Mutations in a minibinder against an ArnR1-like winged helix domain

Target, an ArnR1-like winged helix-turn-helix domain-containing protein from Nitrososphaerota: MKYRSRTDIFASILQSANNPKGVGITTIMYKSFLSHYQLKKYLSIMLENDLIKLEAEEHLYKITEKGLRFLQLFSNINELIDTTKEYNI

Starting minibinder, 77 residues: SPEEEAARNAAQNAILDGYQALIDKLDAMIKNGEDGVIDLFIEIRQGLHDLSQKVTDRKVFRHVQRVAKRLLRVANQ

Backbone model:
Amino acid sequence: MKYRSRTDIFASILQSANNPKGVGITTIMYKSFLSHYQLKKYLSIMLENDLIKLEAEEHLYKITEKGLRFLQLFSNINELIDTTKEYNI
Amino acid sequence: SPEEEAARNAAQNAILDGYQALIDKLDAMIKNGEDGVIDLFIEIRQGLHDLSQKVTDRKVFRHVQRVAKRLLRVANQ
């Protein structure tokens, strides 16, 4: 069974919302494998921390510059700690 | 020179000790419900990334990896 950490879930939501036109909540739910209640909880935290923004009139979520930075840093840390890559040093 | 390499490695290890202290702060902030957790995570992660690009010594690189693993464990507690 694949357990997802908090940072994995944030990354999944950001990846799901990485569309220049923005993405609706239902699409994020499907792509991130979260229930509506679970997603609203994480989105609240992510909105507060400016990882994602809501274009209220269109009800579309868009990744912010900070969110993109978070996603890139998350990807890079997984490569850094991957022991199969240590011999490249 | 060997002296320059040793000095560089020592400086890099000291920087890593500093990041360990910041991870201790992050841990406390999470446990206390304080604001700024994500901002501090980003700061530490960026610093570890930048340092990892400069490290040439295998033992120092392993130290970077240990600190990065701890960062992730603390952030995901």
């Amino acid at each position: 069974m694949k357990y997802r950490s908090r940072t994995d879930i944030f990354a999944s939501i950001l990846q799901s919302a990485n569309n220049p036109k923005g993405v609706g909540i239902t699409t994020i739910m499907y792509k991130s494998f979260l229930s509506h209640y679970q997603l609203k909880k994480y989105l609240s935290i992510m909105l507060e921390n400016d990882l994602i923004k809501l274009e209220a009139e269109e009800h579309l979520y868009k990744i912010t510059e900070k969110g993109l930075r978070f996603l890139q840093l998350f990807s890079n840390i997984n490569e850094l700690i991957d022991t199969t890559k240590e011999y490249n040093i | 020179s060997p002296e320059e390499e040793a000095a560089r490695n020592a400086a890099q290890n000291a920087i890593l000790d500093g990041y360990q202290a910041l991870i201790d702060k992050l841990d406390a902030m999470i446990k206390n419900g304080e604001d700024g957790v994500i901002d501090l995570f980003i700061e530490i992660r960026q610093g570890l990334h930048d340092l990892s690009q400069k490290v040439t010594d295998r033992k120092v690189f392993r130290h970077v990896q240990r600190v990065a693993k701890r960062l992730l464990r603390v952030a995901n507690q």

The site was a largely hydrophobic surface running from target T7 and F10 through F70, L73 and I77 to L80 and I81, with K66 and R69 at one edge. The binder covered it with its second and third helices. All structures and changes in binding described here were predicted, and none was measured. Each candidate was built on, and compared with, the best design so far, called the template.

Candidate 1, Y19→Q/R45→E, was predicted to be advantageous. Binder position 19 made no steady contact before or after. R45 had lain against target L73, N76 and I77, hydrogen bonding to the backbone of the first two. Glutamate kept the L73 and I77 contacts and bonded to the F74 backbone instead, while binder F41 reached target T7, and binder Q46 and H49 reached L73. A shorter side chain may have let the helix settle closer, although the two mutations were not separated. Both entered the template.

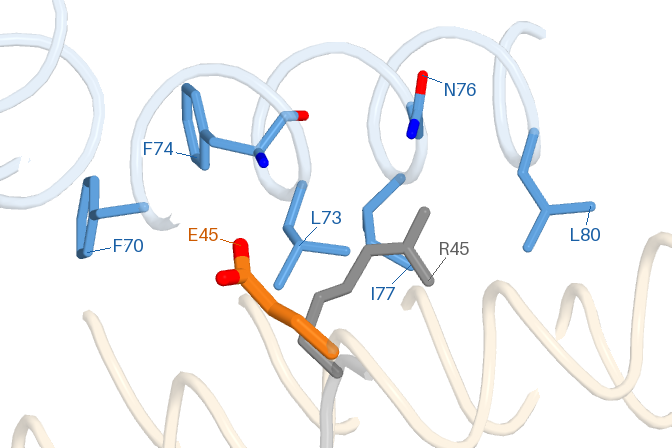
R45→E near target L73, F74 and I77, with the old side chain gray, the new one orange and target residues blue. Here and below, any dashes link polar atoms that lie close in one sampled model; the discussion ignores those that don't recur across predictions.

Candidate 2, E45→D/K69→H, was expected to be a much weaker binder. D45 lost glutamate's hold on target L73, F74 and I77, and H69 lost lysine's contact with target I81. The binder shifted, giving up contacts with target T7, F10 and R69. Aspartate carries its charge close to the backbone, which may suit a hydrophobic surface poorly, but either mutation could have been responsible.

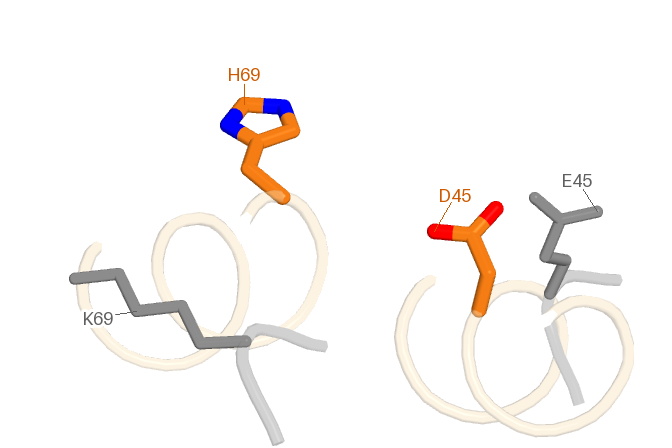
E45→D/K69→H, with the old binder laid onto the new pose and no target residue near enough to draw.

The Q46→N/D57→M pair in candidate 3 was predicted to be severely damaging, leaving no reliable binding mode. Binder Q46 had hydrogen bonded to target R69 and rested on L73, whereas D57, in a loop, only grazed target I89. Asparagine, one methylene shorter, may have been unable to span the same gap.

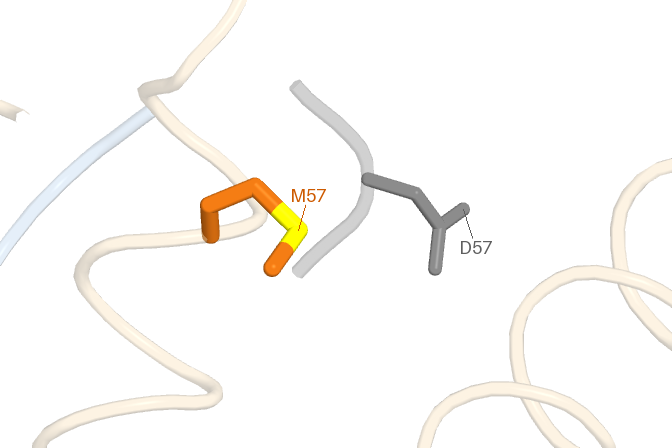
D57→M, laid onto the earlier pose, with no target residue near enough to draw.

Candidate 4 carried I38→E/L48→A/L72→R and was expected to bind far more weakly. No dependable pose emerged. Binder I38 had sat against target F10, N49 and L51, and L72 against F74 and I77, while L48 just brushed I77. Two hydrophobic contact residues became charged at once, and the cost of stripping water from them was a plausible cause.

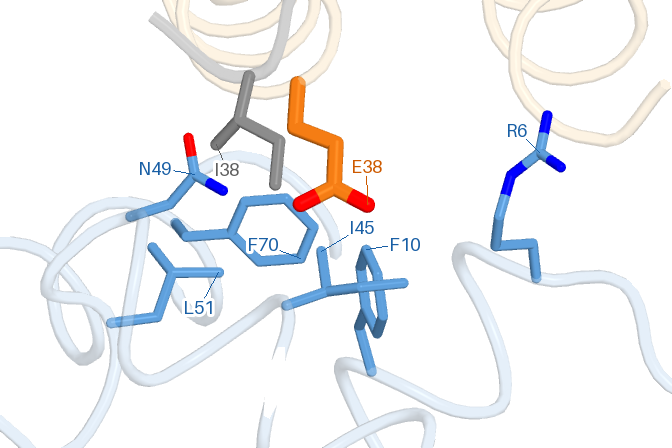
I38→E, laid onto the earlier pose, near target F10, N49 and L51.

For candidate 5, E3→A/E45→R/V64→T, the prediction was a large loss of binding. Binder position 3 stayed clear of the target, and T64 touched target L80 as valine had. R45 regained its backbone bonds to target L73 and N76, but the pose moved, and contacts with T7 and F10 disappeared, as did that of binder Q46 with L73. Extra hydrogen bonds at one position apparently did not make up for poorer seating elsewhere.

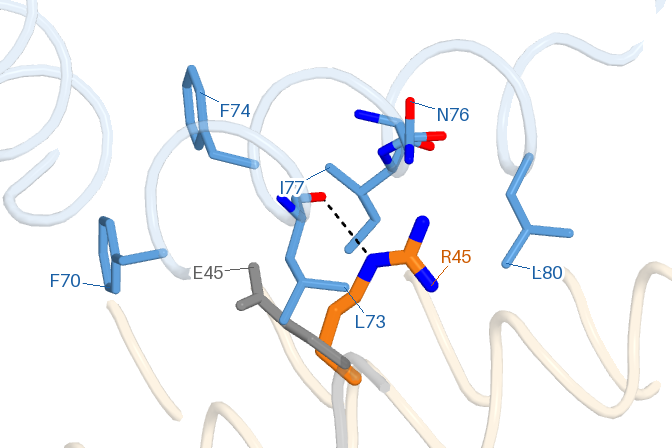
E45→R beside target L73, N76 and I77.

Candidate 6, E45→R/F61→I/A68→V, was predicted to be highly damaging, and the binder could not be placed with confidence. In the template, E45 had met target L73, F74 and I77, F61 had covered L80 and Y87, and A68 had sat lightly over I77, L80 and I81. Arginine's bulk was again a suspect, alongside two new β-branched residues, which tend to be less comfortable in helices.

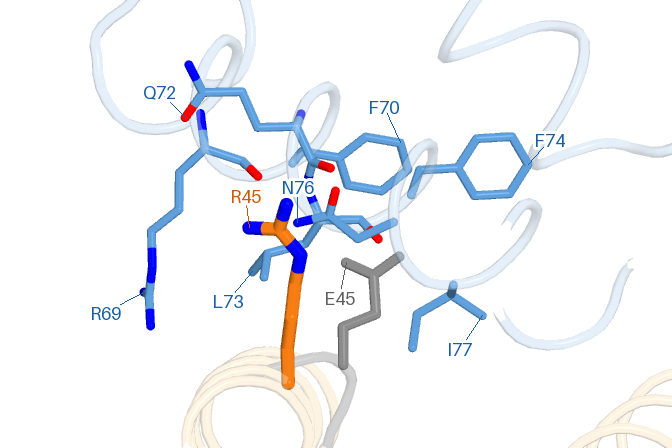
E45→R, laid onto the earlier pose, near target L73, F74 and I77.

With D39→Y/A75→S, candidate 7 was expected to be a far weaker binder and had no trustworthy pose. Binder D39 had formed a salt bridge with target K66, which neutral tyrosine cannot reproduce. A75 had bonded to target R6 through its backbone, something serine could in principle retain, so the lost charge pair seemed the likelier explanation.

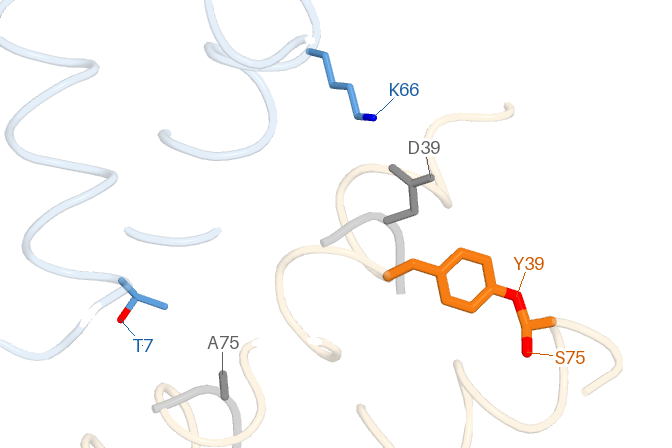
D39→Y/A75→S with target T7 and K66.

Candidate 8, E3→A/E45→S/R58→K, was expected to be a stronger binder. Binder positions 3 and 58 had no steady target contact in either form. S45 still lay against target L73 and I77, without glutamate's bond to F74. Binder A68 gained contact with target L80, while H49 left L73 and binder N76 lost a bond to S5. A small, neutral residue at 45 may have been cheaper to bury, though its share of the gain was not isolated. All three mutations were carried into the template.

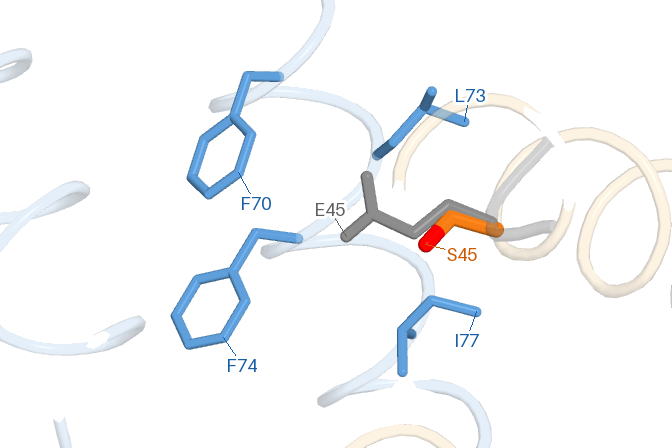
E45→S beside target F70, L73, F74 and I77.

D39→Y/I42→Y/K58→H, candidate 9, was predicted to be very damaging, with no convincing complex. The salt bridge from binder D39 to target K66 was again removed. Binder I42 had fitted among target K66, R69 and F70, where a tyrosine ring may have been too large, and K58 had made no steady contact. Both candidates with Y39 fared badly, but neither tested it alone.

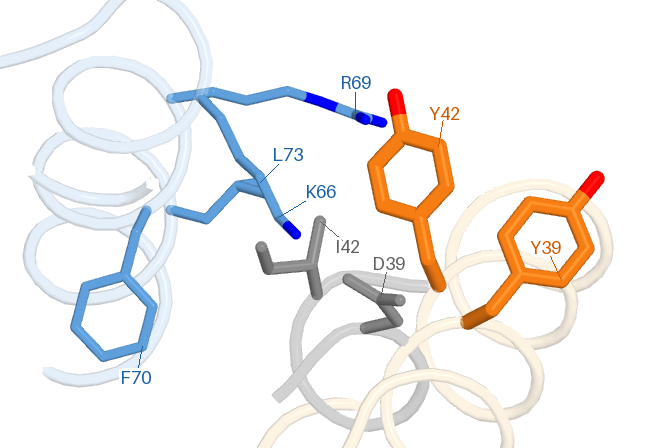
I42→Y/D39→Y, laid onto the earlier pose, near target K66, R69 and F70.

Candidate 10 combined T56→Y/A68→V/N76→L and was expected to bind much less well. Binder N76 had rested on target S5 and T7, hydrogen bonding to T7 and to the backbone of R6 and T7. Leucine, which has no polar side-chain atoms, only skimmed that segment. V68 traded target L80 for I77, and binder V64 and Q65 also stopped packing on L80. Position 56 stayed out of contact. The interface had thus loosened in two places.

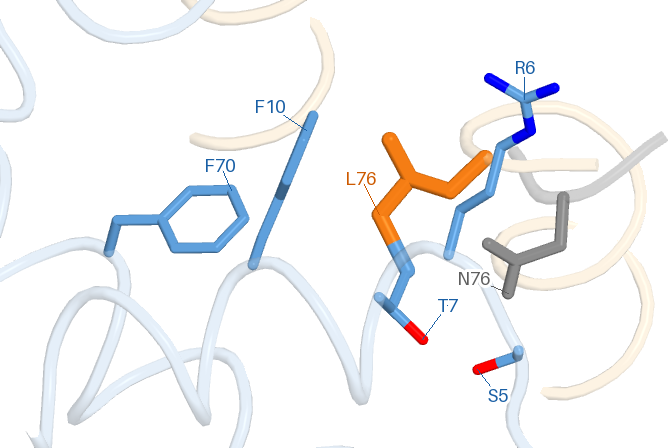
N76→L facing target S5, R6 and T7.

A large drop in binding was predicted for candidate 11, F41→R/Q65→R, whose placement was left uncertain. Binder F41 had lain on target T7 and F70, and Q65 had both touched L80 and bonded to its backbone. Replacing an aromatic ring with a charge beside F70 was probably costly, though R65 may have contributed.

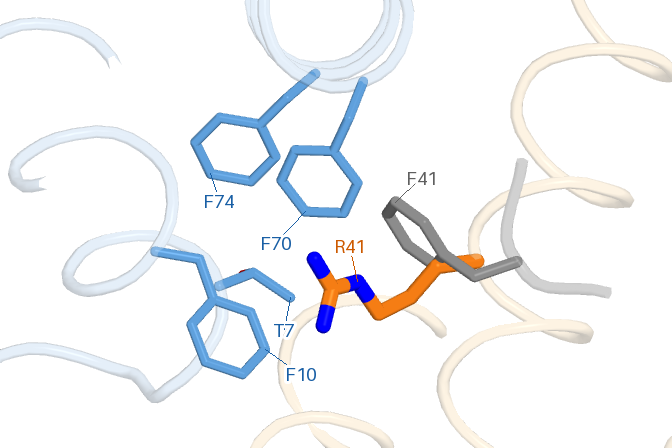
F41→R, laid onto the earlier pose, near target T7, F10, F70 and F74.

Candidate 12, K69→R/L72→K, was predicted to be tolerated, with no clear gain, and the template stood. Binder R69 met target I81 as lysine had. K72 lost leucine's contact with target F74 but kept I77 and I81 and added a hydrogen bond to N78. Lysine's methylenes presumably stood in for leucine while its amine found a polar partner. The loss in candidate 4 therefore could not simply be blamed on a charge at 72.

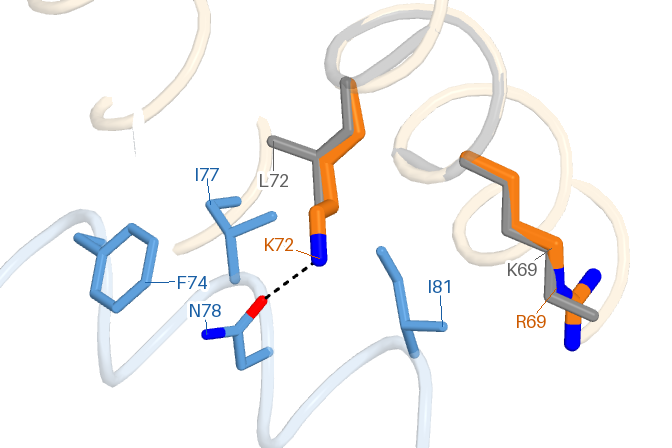
L72→K/K69→R beside target F74, I77, N78 and I81.

Predicted binding was essentially unchanged by I38→V/V55→T/A68→S in candidate 13, which was not adopted. Binder V38 kept target N49 and L51 but no longer reached F10. T55 gained a backbone hydrogen bond with target Y87, and S68 touched I77 in place of L80 and I81. These modest losses and gains may have cancelled, and position 38 remained hydrophobic.

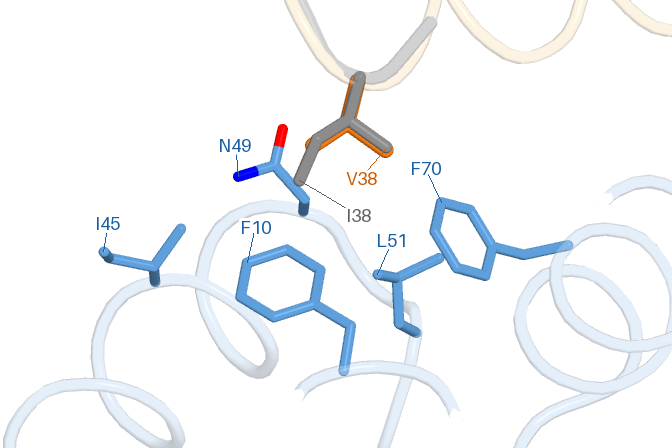
I38→V near target F10, N49 and L51.

Candidate 14, I42→A/Q46→E/N76→Q, was expected to be a substantially weaker binder. A42 gave up isoleucine's packing on target K66, R69 and F70 and only grazed L73. Binder Q76 touched target S5 but lost all of asparagine's hydrogen bonds to R6 and T7, suggesting that length mattered there as well as polarity. Binder E46 turned the hydrogen bond with target R69 into a salt bridge, which did not rescue the combination.

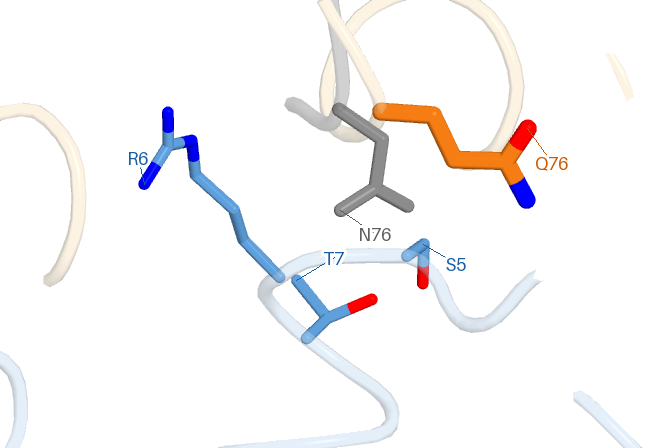
N76→Q facing target S5, R6 and T7.

The mutations of candidate 15, D57→H/F61→L, were predicted to be tolerated without improving on the template. Binder position 57 had no steady contact either way. F61 had covered target L80, T83 and Y87, whereas leucine made only glancing contact with L80 and Y87. The ring at this end of the interface therefore seemed dispensable, at least with a hydrophobic replacement.

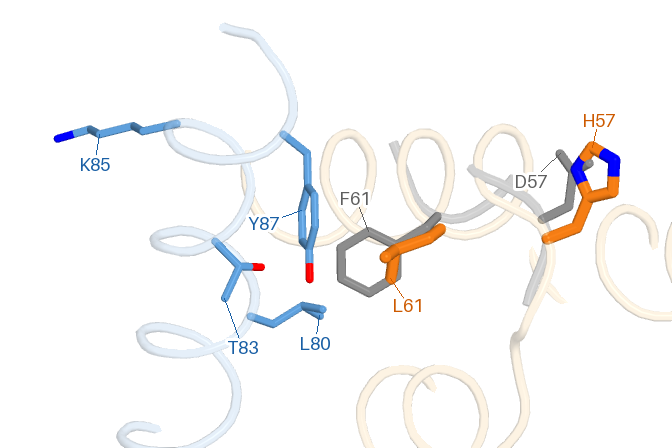
F61→L/D57→H near target L80, T83 and Y87.

Candidate 16, F41→S/F61→H, was predicted to be strongly damaging. The binder took a different pose, in which S41 had left target T7 and F70 and H61 had left L80, T83 and Y87. Since position 61 had accepted leucine, loss of F41 was the more likely cause, although polar histidine may also have hurt.

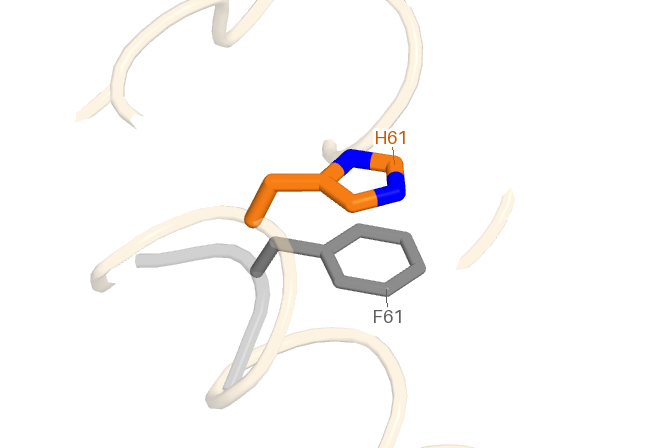
F61→H, with the old binder laid onto the new pose and no target residue near enough to draw.

Restoring two starting residues with S45→R/K58→R, candidate 17 was expected to be a far weaker binder, and no reliable pose was found. Binder S45 had nestled against target L73 and I77. Position 58 lay outside the interface and had been arginine in earlier templates, so the result pointed to R45. Every candidate that reintroduced it fared badly, consistent with crowding, though the starting design had managed to dock with it.

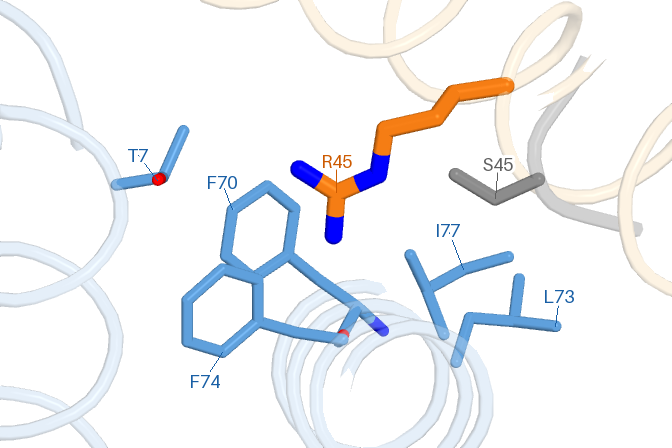
S45→R, laid onto the earlier pose, near target F70, L73, F74 and I77.

Candidate 18, V64→T/A68→M, was predicted to be neutral and was not kept. Binder T64 lost valine's contact with target L80, while M68 added I77 to alanine's L80 and I81. Binder S52 and Q65 stopped packing on L80, and S45 on I77. The flexible methionine seemed to fit at its neighbours' expense.

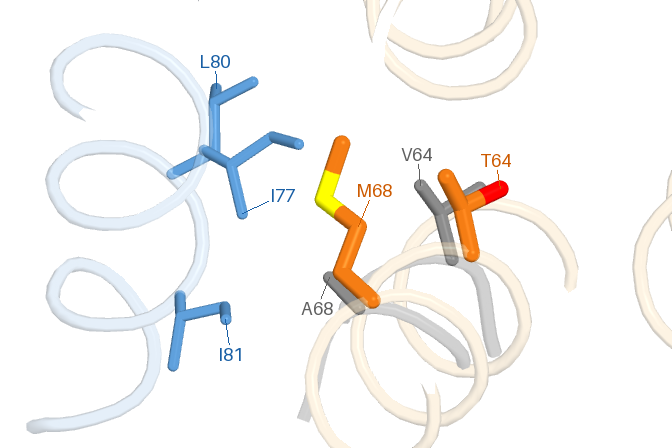
A68→M/V64→T beside target I77, L80 and I81.

The best design overall was candidate 8, which differed from the start by E3→A/Y19→Q/R45→S/R58→K. It had a confidently modelled interface and was expected to be a much stronger binder than the starting design.

Final sequence: SPAEEAARNAAQNAILDGQQALIDKLDAMIKNGEDGVIDLFIEISQGLHDLSQKVTDKKVFRHVQRVAKRLLRVANQ

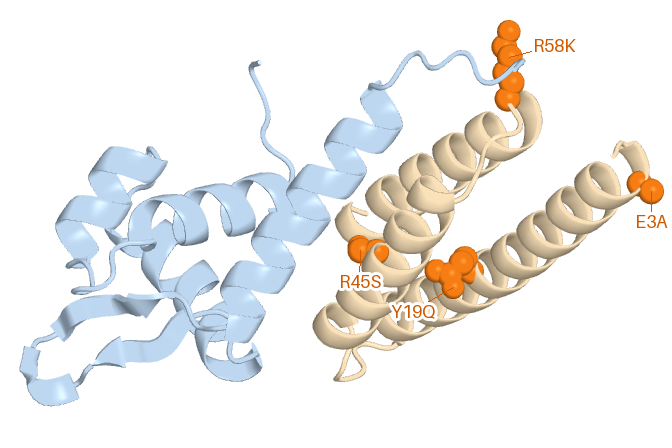
The final complex, with the target pale blue, the binder pale orange and side chains that differ from the start as orange spheres.

Taken together, the predictions favored a closely seated hydrophobic face on the binder: isoleucine or valine at 38 against target N49 and L51, F41 and I42 on target F70, and a small, neutral serine at 45 over target L73 and I77. Around it they favored keeping binder D39 for target K66, Q46 for target R69, Q65 for the L80 backbone and N76 for R6 and T7, although these residues were only changed in combination with others. The third helix allowed more variety, accepting leucine at 61, threonine at 64, serine or methionine at 68, arginine at 69 and lysine at 72 without predicted gain. The clearest thing to avoid was arginine at 45. The predictions also leaned against aspartate there, charged or polar residues at 38 and 41, much larger or smaller residues at 42, tyrosine at 39, valine at 68, and leucine or glutamine in place of binder N76.